# A nanobody against a bacterial winged helix-turn-helix regulator

A cysteine sat at the heart of this site, on a helix, with greasy side chains beside it and a run of lysines beyond. The target was a bacterial winged helix-turn-helix transcriptional regulator, and the binder was a nanobody. Every structure and binding effect I describe was computed, and none was measured.

The target: MFGENGEKNQSDAKRASRILECLSSPIRLLIVCSLIDGAKNVSAFTSKIGTTKGNISQHLRILEDNGILESEKKGNKVFYSIKNKKIIKLIKEVKKVCQKEKL

The starting nanobody: QVQLQESGGGLVQAGGSLRLSCAASGITVRDAWMAWYRQTPGKQRERIAIILFEEMIDYVDSVKGRFTISRDDAKNTMYLQMNSLIPEDTAVYYCNLLDVIDDELVQFWGRGTQVTVSS

The predicted pose of the binder on its target:
Amino acid sequence: MFGENGEKNQSDAKRASRILECLSSPIRLLIVCSLIDGAKNVSAFTSKIGTTKGNISQHLRILEDNGILESEKKGNKVFYSIKNKKIIKLIKEVKKVCQKEKL
Amino acid sequence: QVQLQESGGGLVQAGGSLRLSCAASGITVRDAWMAWYRQTPGKQRERIAIILFEEMIDYVDSVKGRFTISRDDAKNTMYLQMNSLIPEDTAVYYCNLLDVIDDELVQFWGRGTQVTVSS
């Protein structure tokens, strides 16, 4: 039983869960990691990730719809960047956990 | 003090090879995102290779298959093996380290090393 703060705690858990679910895909994680040093367009990902442009665009939309990425049109191209820079800090901690398993 | 020092640049004939090194001090390369950038006069620096996770390496298309980035944690050094060089690879090559320090995203840069590929 959560009391008056219980509804706020459940709302925070849902938001956190959504962010984690978005990053649980290896493809989406690679996309976000590729953006740690700045904005890139869709073509920057297609050949590197070994999947189709349509598949990459679907993953980019999922990341944008969930507030992880944002986009900006410049001419005929759409550029994506990390919306909340704290996501980079989260990815760093994930990186540390993965390295810890090799000890 | 964090310092990055590139070495191994120089003049090479087209088709040749070079190996660049980036020795780091004051910070551990294993704990950071390590990358190589290059820059020709009048253009912005371009990231050409980065180690994202231990086994996740990203290359730009223009160097993929010819360049190999690697890291030696014991020597705290990053490398770039450059094969099948072409004149378009002529640039200043920079070592870059990106990390989160005290909750801030921080970048460190080497001074750069010139690579010149002649035909």

Numbering runs sequentially along each chain, with no antibody scheme. Swaps were always in the binder, and each variant was compared with the parent sequence, the best design up to that point.

At the start, the binder's L52 and F53 in CDR2 rested on that cysteine, C33. Its W33 in CDR1 lay against the target's I36, I88, I91, K92 and K95, while its acidic side chains paired with target lysines.

## L52F, E55D and Q107M

The way I see it, L52F, E55D and Q107M were a large predicted loss for binding. Of the original residues, only L52 had a steady target contact, at C33. The variant had no reliable pose, so the cause stayed unclear.

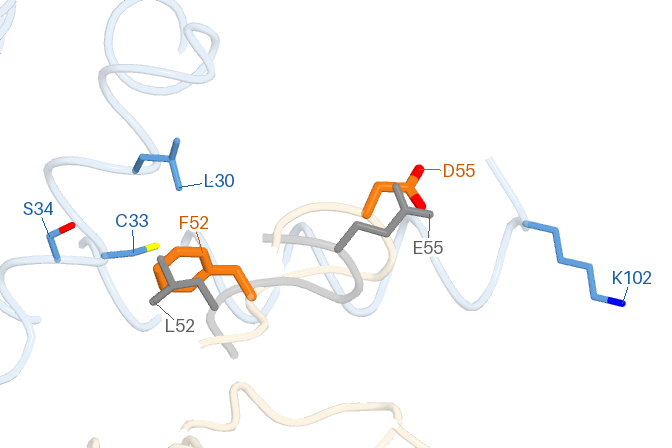
L52F and E55D near the target's L30, C33, S34 and K102, with old side chains gray, new ones orange and target residues blue. Here and below, any dashes link polar atoms that lie close in one sampled model; only those that persist from model to model count as bonds in the text.

## F53W, E54R and D99Y

F53W, E54R and D99Y were predicted to reduce affinity sharply, leaving no trustworthy pose. F53 had covered the target's L29, C33 and K95, while E54 and D99 had formed salt bridges with its K102 and K92. Removing two acids and adding an arginine plausibly suited those lysines poorly.

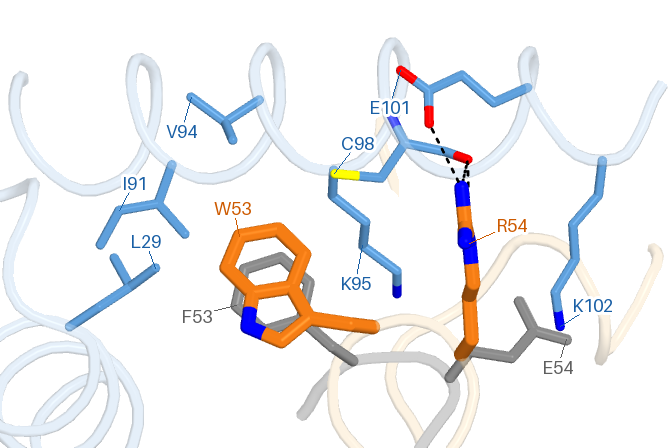
F53W and E54R near the target's L29, K95 and K102.

## D31P, L52I and L98Q

Against the parent sequence, D31P, L52I and L98Q likely lost heavily on binding. D31 had only grazed the target, but L52 had met its C33 and L98, in CDR3, its I36. Polar glutamine may have been a poor partner for isoleucine, though no dependable pose emerged.

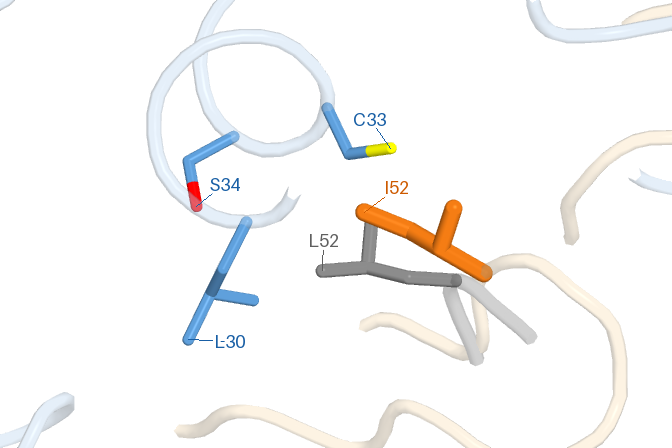
L52I, overlaid on the parent's pose, near the target's L30, C33 and S34.

## R30N, I50G and L105S

I read R30N, I50G and L105S as a large loss in modelled binding, with the pose unresolved. R30 had made backbone hydrogen bonds to the target's K95 and Q99, I50 had brushed I36, and L105 had leaned on I88. All three side chains shrank, perhaps sacrificing packing.

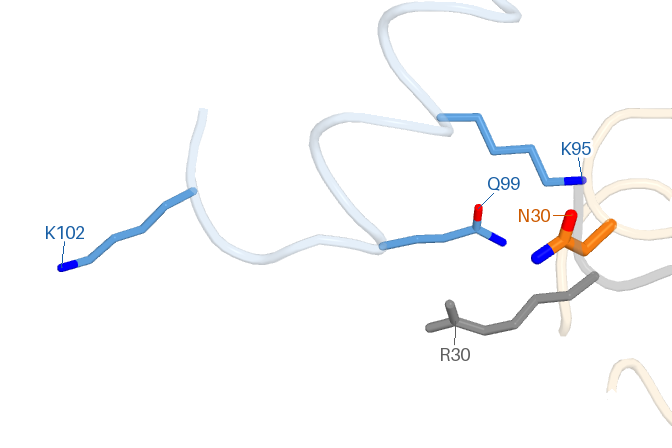
R30N near the target's K95, Q99 and K102.

## L52N, L98P and D103R

L52N, L98P and D103R were expected to weaken affinity greatly, and gave no convincing pose. The leucines had covered the target's C33 and I36. D103 had paired with its K89, which an arginine would tend to repel.

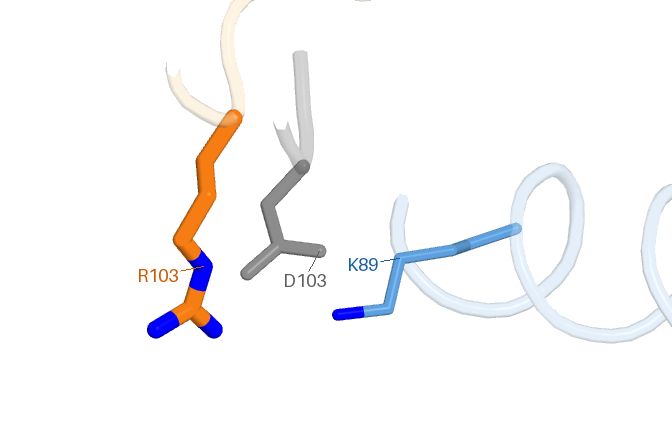
D103R, overlaid on the parent's pose, near the target's K89.

## D31N, L52I and V100I

D31N, L52I and V100I likely lost badly on binding. D31 had been marginal, L52 had touched the target's C33, and V100 had rested against K89 and K92. These were mild swaps, and with the pose uncertain, contacts could not explain the drop.

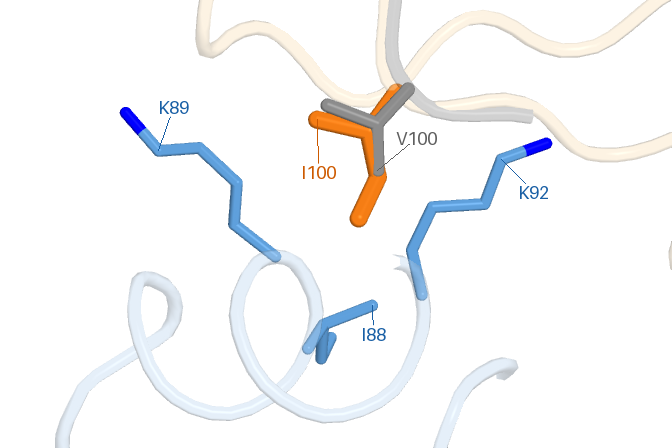
V100I, overlaid on the parent's pose, near the target's I88, K89 and K92.

## W33T, L52R and D103I

To my eye, W33T, L52R and D103I were a major predicted loss. Threonine could hardly fill the tryptophan's broad footprint, arginine brought charge toward the target's C33, and isoleucine could not form the salt bridge to K89. Any could have mattered, and no reliable pose remained.

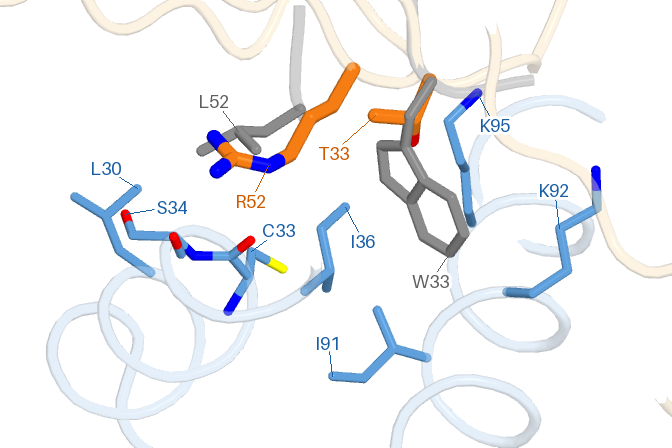
W33T and L52R, overlaid on the parent's pose, near the target's C33, I36, I91 and K95.

## L52F, E54D and Q107R

Compared with the parent sequence, L52F, E54D and Q107R were predicted to reduce affinity. Q107 had held no steady contact, while L52 had met the target's C33 and E54 its K102. The shorter aspartate may have struggled to reach that lysine, but the pose was uncertain.

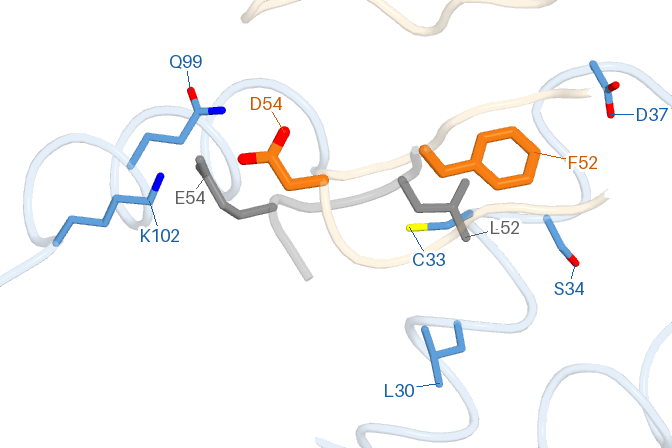
L52F and E54D near the target's C33, S34 and K102.

## L52F, E54D and D103G

L52F, E54D and D103G likely lost by a wide margin, again without a settled pose. Alongside the same CDR2 swaps, glycine removed the acid that had paired with the target's K89, possibly deepening the loss.

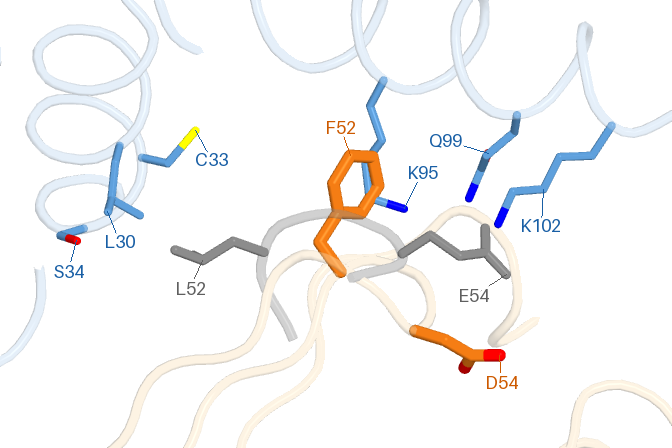
L52F and E54D, overlaid on the parent's pose, near the target's C33, K95 and K102.

## D58S, Y59F and D103E

As I see it, D58S, Y59F and D103E were a steep loss in computed binding, with no credible pose. D58 had lain against the target's K48, which Y59 only skimmed. Serine gave up a charge there, while glutamate kept the charge that had met K89 but changed its reach.

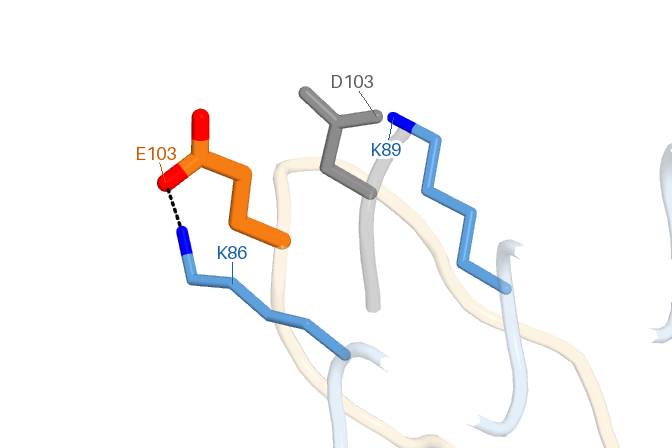
D103E near the target's K86 and K89.

## M34P, L52F and E55D

M34P, L52F and E55D were predicted to enhance affinity greatly, and this variant became the parent sequence. Where leucine had touched only the target's C33, F52 spread over L30, C33, S34 and I36. The binder's M56 and V100 gained contacts with L29 and I88, while its F53 left C33 and its L105 loosened from I88.

Binder positions 34 and 55 had no steady contact before or after. Yet L52F and E55D had fared badly alongside Q107M, so the ring alone was no explanation. Proline may have helped by shaping the end of CDR1.

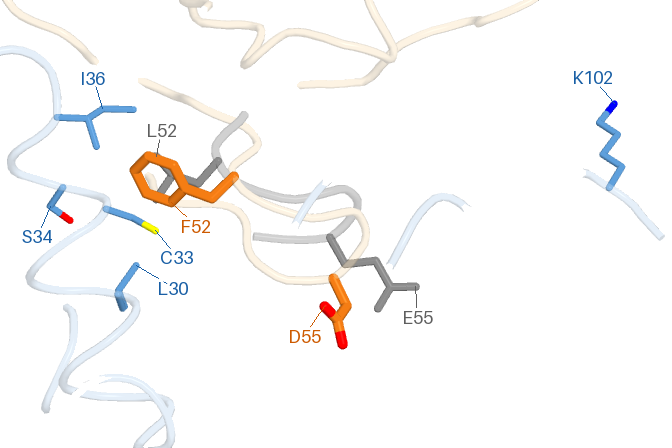
L52F and E55D near the target's L30, C33, S34, I36 and K102.

## F52Y, F53Q and Y59N

Against the new parent sequence, F52Y, F53Q and Y59N likely lost heavily. Y52 gained hydrogen bonds to the target's D37 and S34 backbone, and N59 a backbone bond to K48. But Q53 abandoned the ring's packing on L29, I91 and V94, and the binder's Y37 lost its bond to D37. The new polar contacts apparently could not compensate.

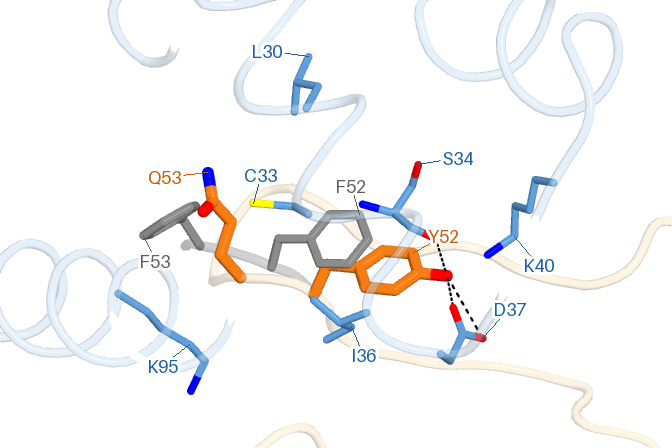
F52Y and F53Q near the target's C33, S34, D37 and K95.

## F52Y, F53Q and L105E

I take F52Y, F53Q and L105E as a large predicted loss, with no dependable pose. L105 had only brushed the target's I36, D37 and I88. Suspicion fell on the repeated CDR2 pair, which traded a greasy ring for an amide.

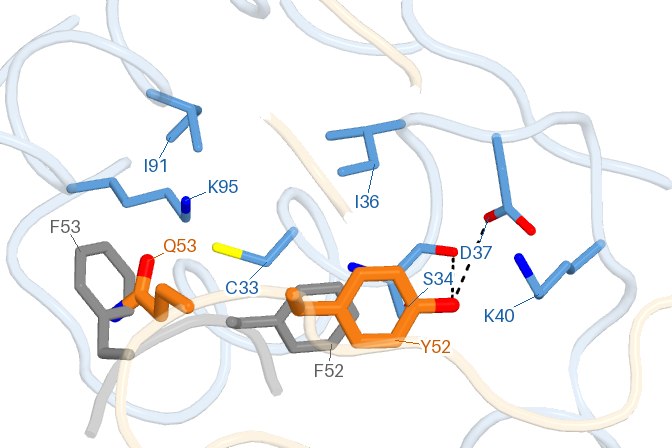
F52Y and F53Q near the target's C33, I36, I91 and K95.

## A32W, D58F and D103Q

A32W, D58F and D103Q were expected to lower affinity. W32 lost alanine's backbone hydrogen bond to the target's K95. F58 still touched K48 and Q103 shifted to K86, but the salt bridges to K48 and K89 were gone, a plausible cost.

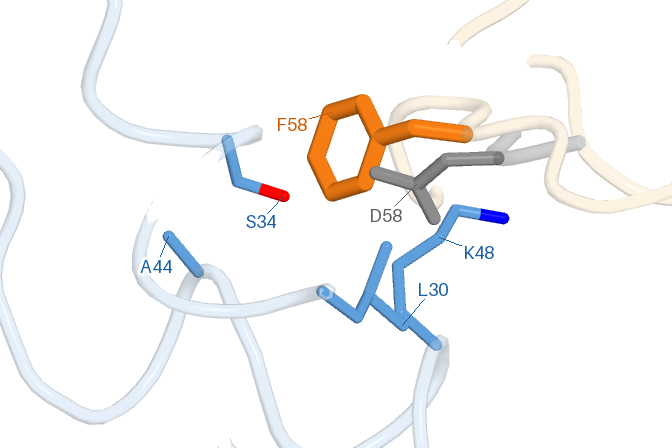
D58F near the target's L30, S34 and K48.

## A32Y, F52D and D58E

A32Y, F52D and D58E likely lost a great deal of binding, and the pose was unresolved. A32 had bonded to the target's K95 and D58 had paired with K48. Aspartate at 52 seemed a poor substitute for a ring covering L30, C33 and I36.

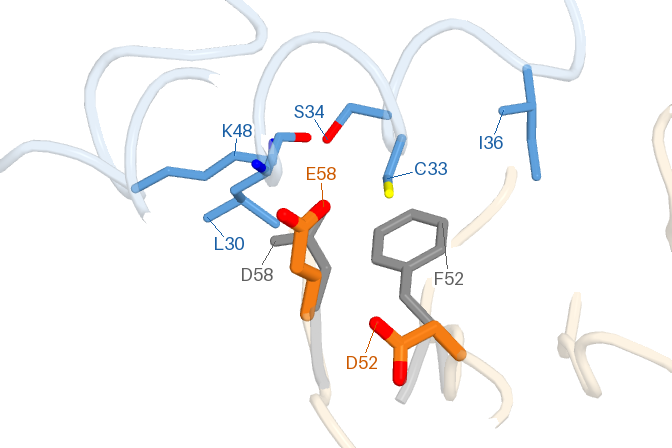
F52D and D58E, overlaid on the parent's pose, near the target's L30, C33, I36 and K48.

## F52L, Y59L and D103M

In my reading, F52L, Y59L and D103M were a large modelled loss. L52 retained only the target's C33, and position 59 still had no steady contact. M103 touched K89 but could not pair with its charge, which may have contributed.

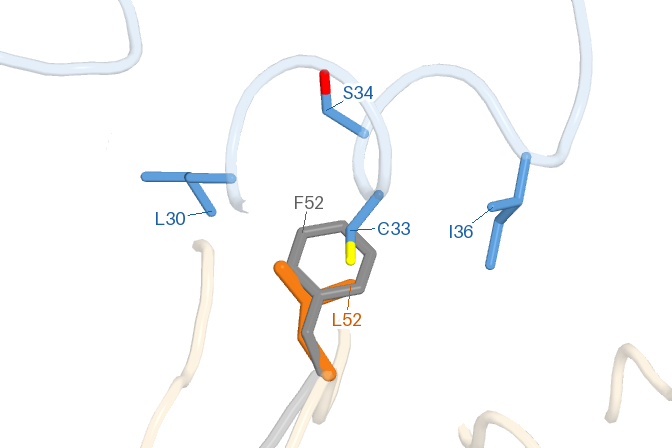
F52L near the target's L30, C33, S34 and I36.

## Y59L, D99Y and L105Y

Y59L, D99Y and L105Y were predicted to reduce affinity. L59 grazed the target's K48, and Y99 gave up the salt bridge to K92. Y105 settled onto I36 and D37, while the binder's W33 lost I36 and I88, so the new ring may have competed with the tryptophan.

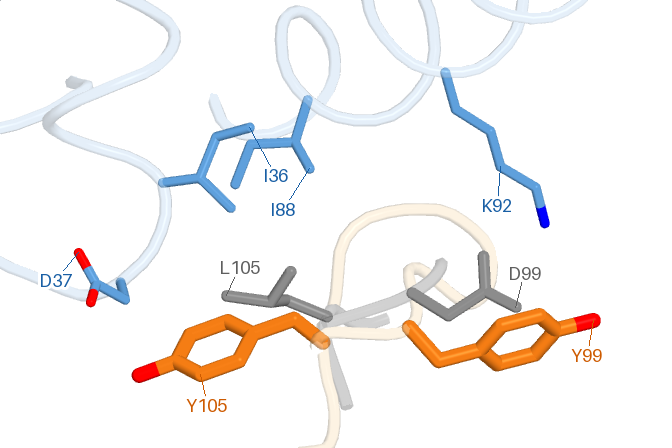
L105Y and D99Y near the target's I36, D37, I88 and K92.

## F52P, L98M and Q107M

Against the parent sequence, F52P, L98M and Q107M likely won on binding, and all were kept. P52 held only the target's C33, M98 loosened from I36 and D37, and M107 grazed D37 as glutamine had. Elsewhere, the binder's F53 regained C33, L105 packed against I36, and K64 bonded to the S47 backbone. The swapped residues' own contacts did not explain the gain, though proline may have steadied CDR2.

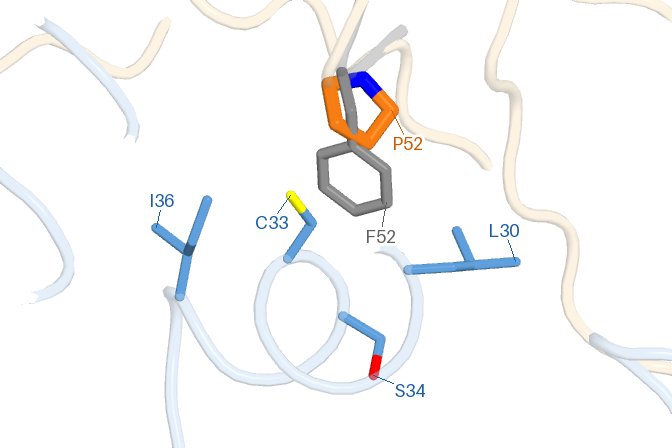
F52P near the target's L30, C33, S34 and I36.

## What the target wanted

That last variant was the best overall, with a confidently modelled interface and far better predicted binding than the start. It carried M34P, L52P, E55D, L98M and Q107M.

The final nanobody: QVQLQESGGGLVQAGGSLRLSCAASGITVRDAWPAWYRQTPGKQRERIAIIPFEDMIDYVDSVKGRFTISRDDAKNTMYLQMNSLIPEDTAVYYCNLMDVIDDELVMFWGRGTQVTVSS

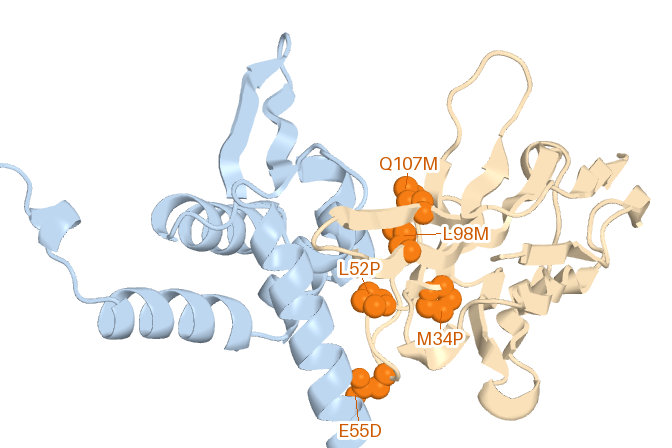
The final complex, with the target pale blue, the binder pale orange and side chains differing from the start as orange spheres.

Swaps always came in threes, so advice on single positions is inference. The predictions favored an aromatic core: binder W33 against the target's I36, I88, I91, K92 and K95, and binder F53 against its L29, C33, I91, V94 and K95. Nonpolar M56, V100 and L105 extended the binder's coverage. Both improvements had proline at binder position 34, with phenylalanine or proline at 52.

Around that core, the predictions favored binder acids E54, D58, D99 and D103, facing the target's K102, K48, K92 and K89 respectively. Framework Y37 and R47 held the target's D37, and the CDR1 backbone bonded to its K92, K95 and Q99.

They disfavored variants that replaced those acids, even with another acid, put bulky rings at binder position 32, or placed polar side chains at 33, 52 or 53.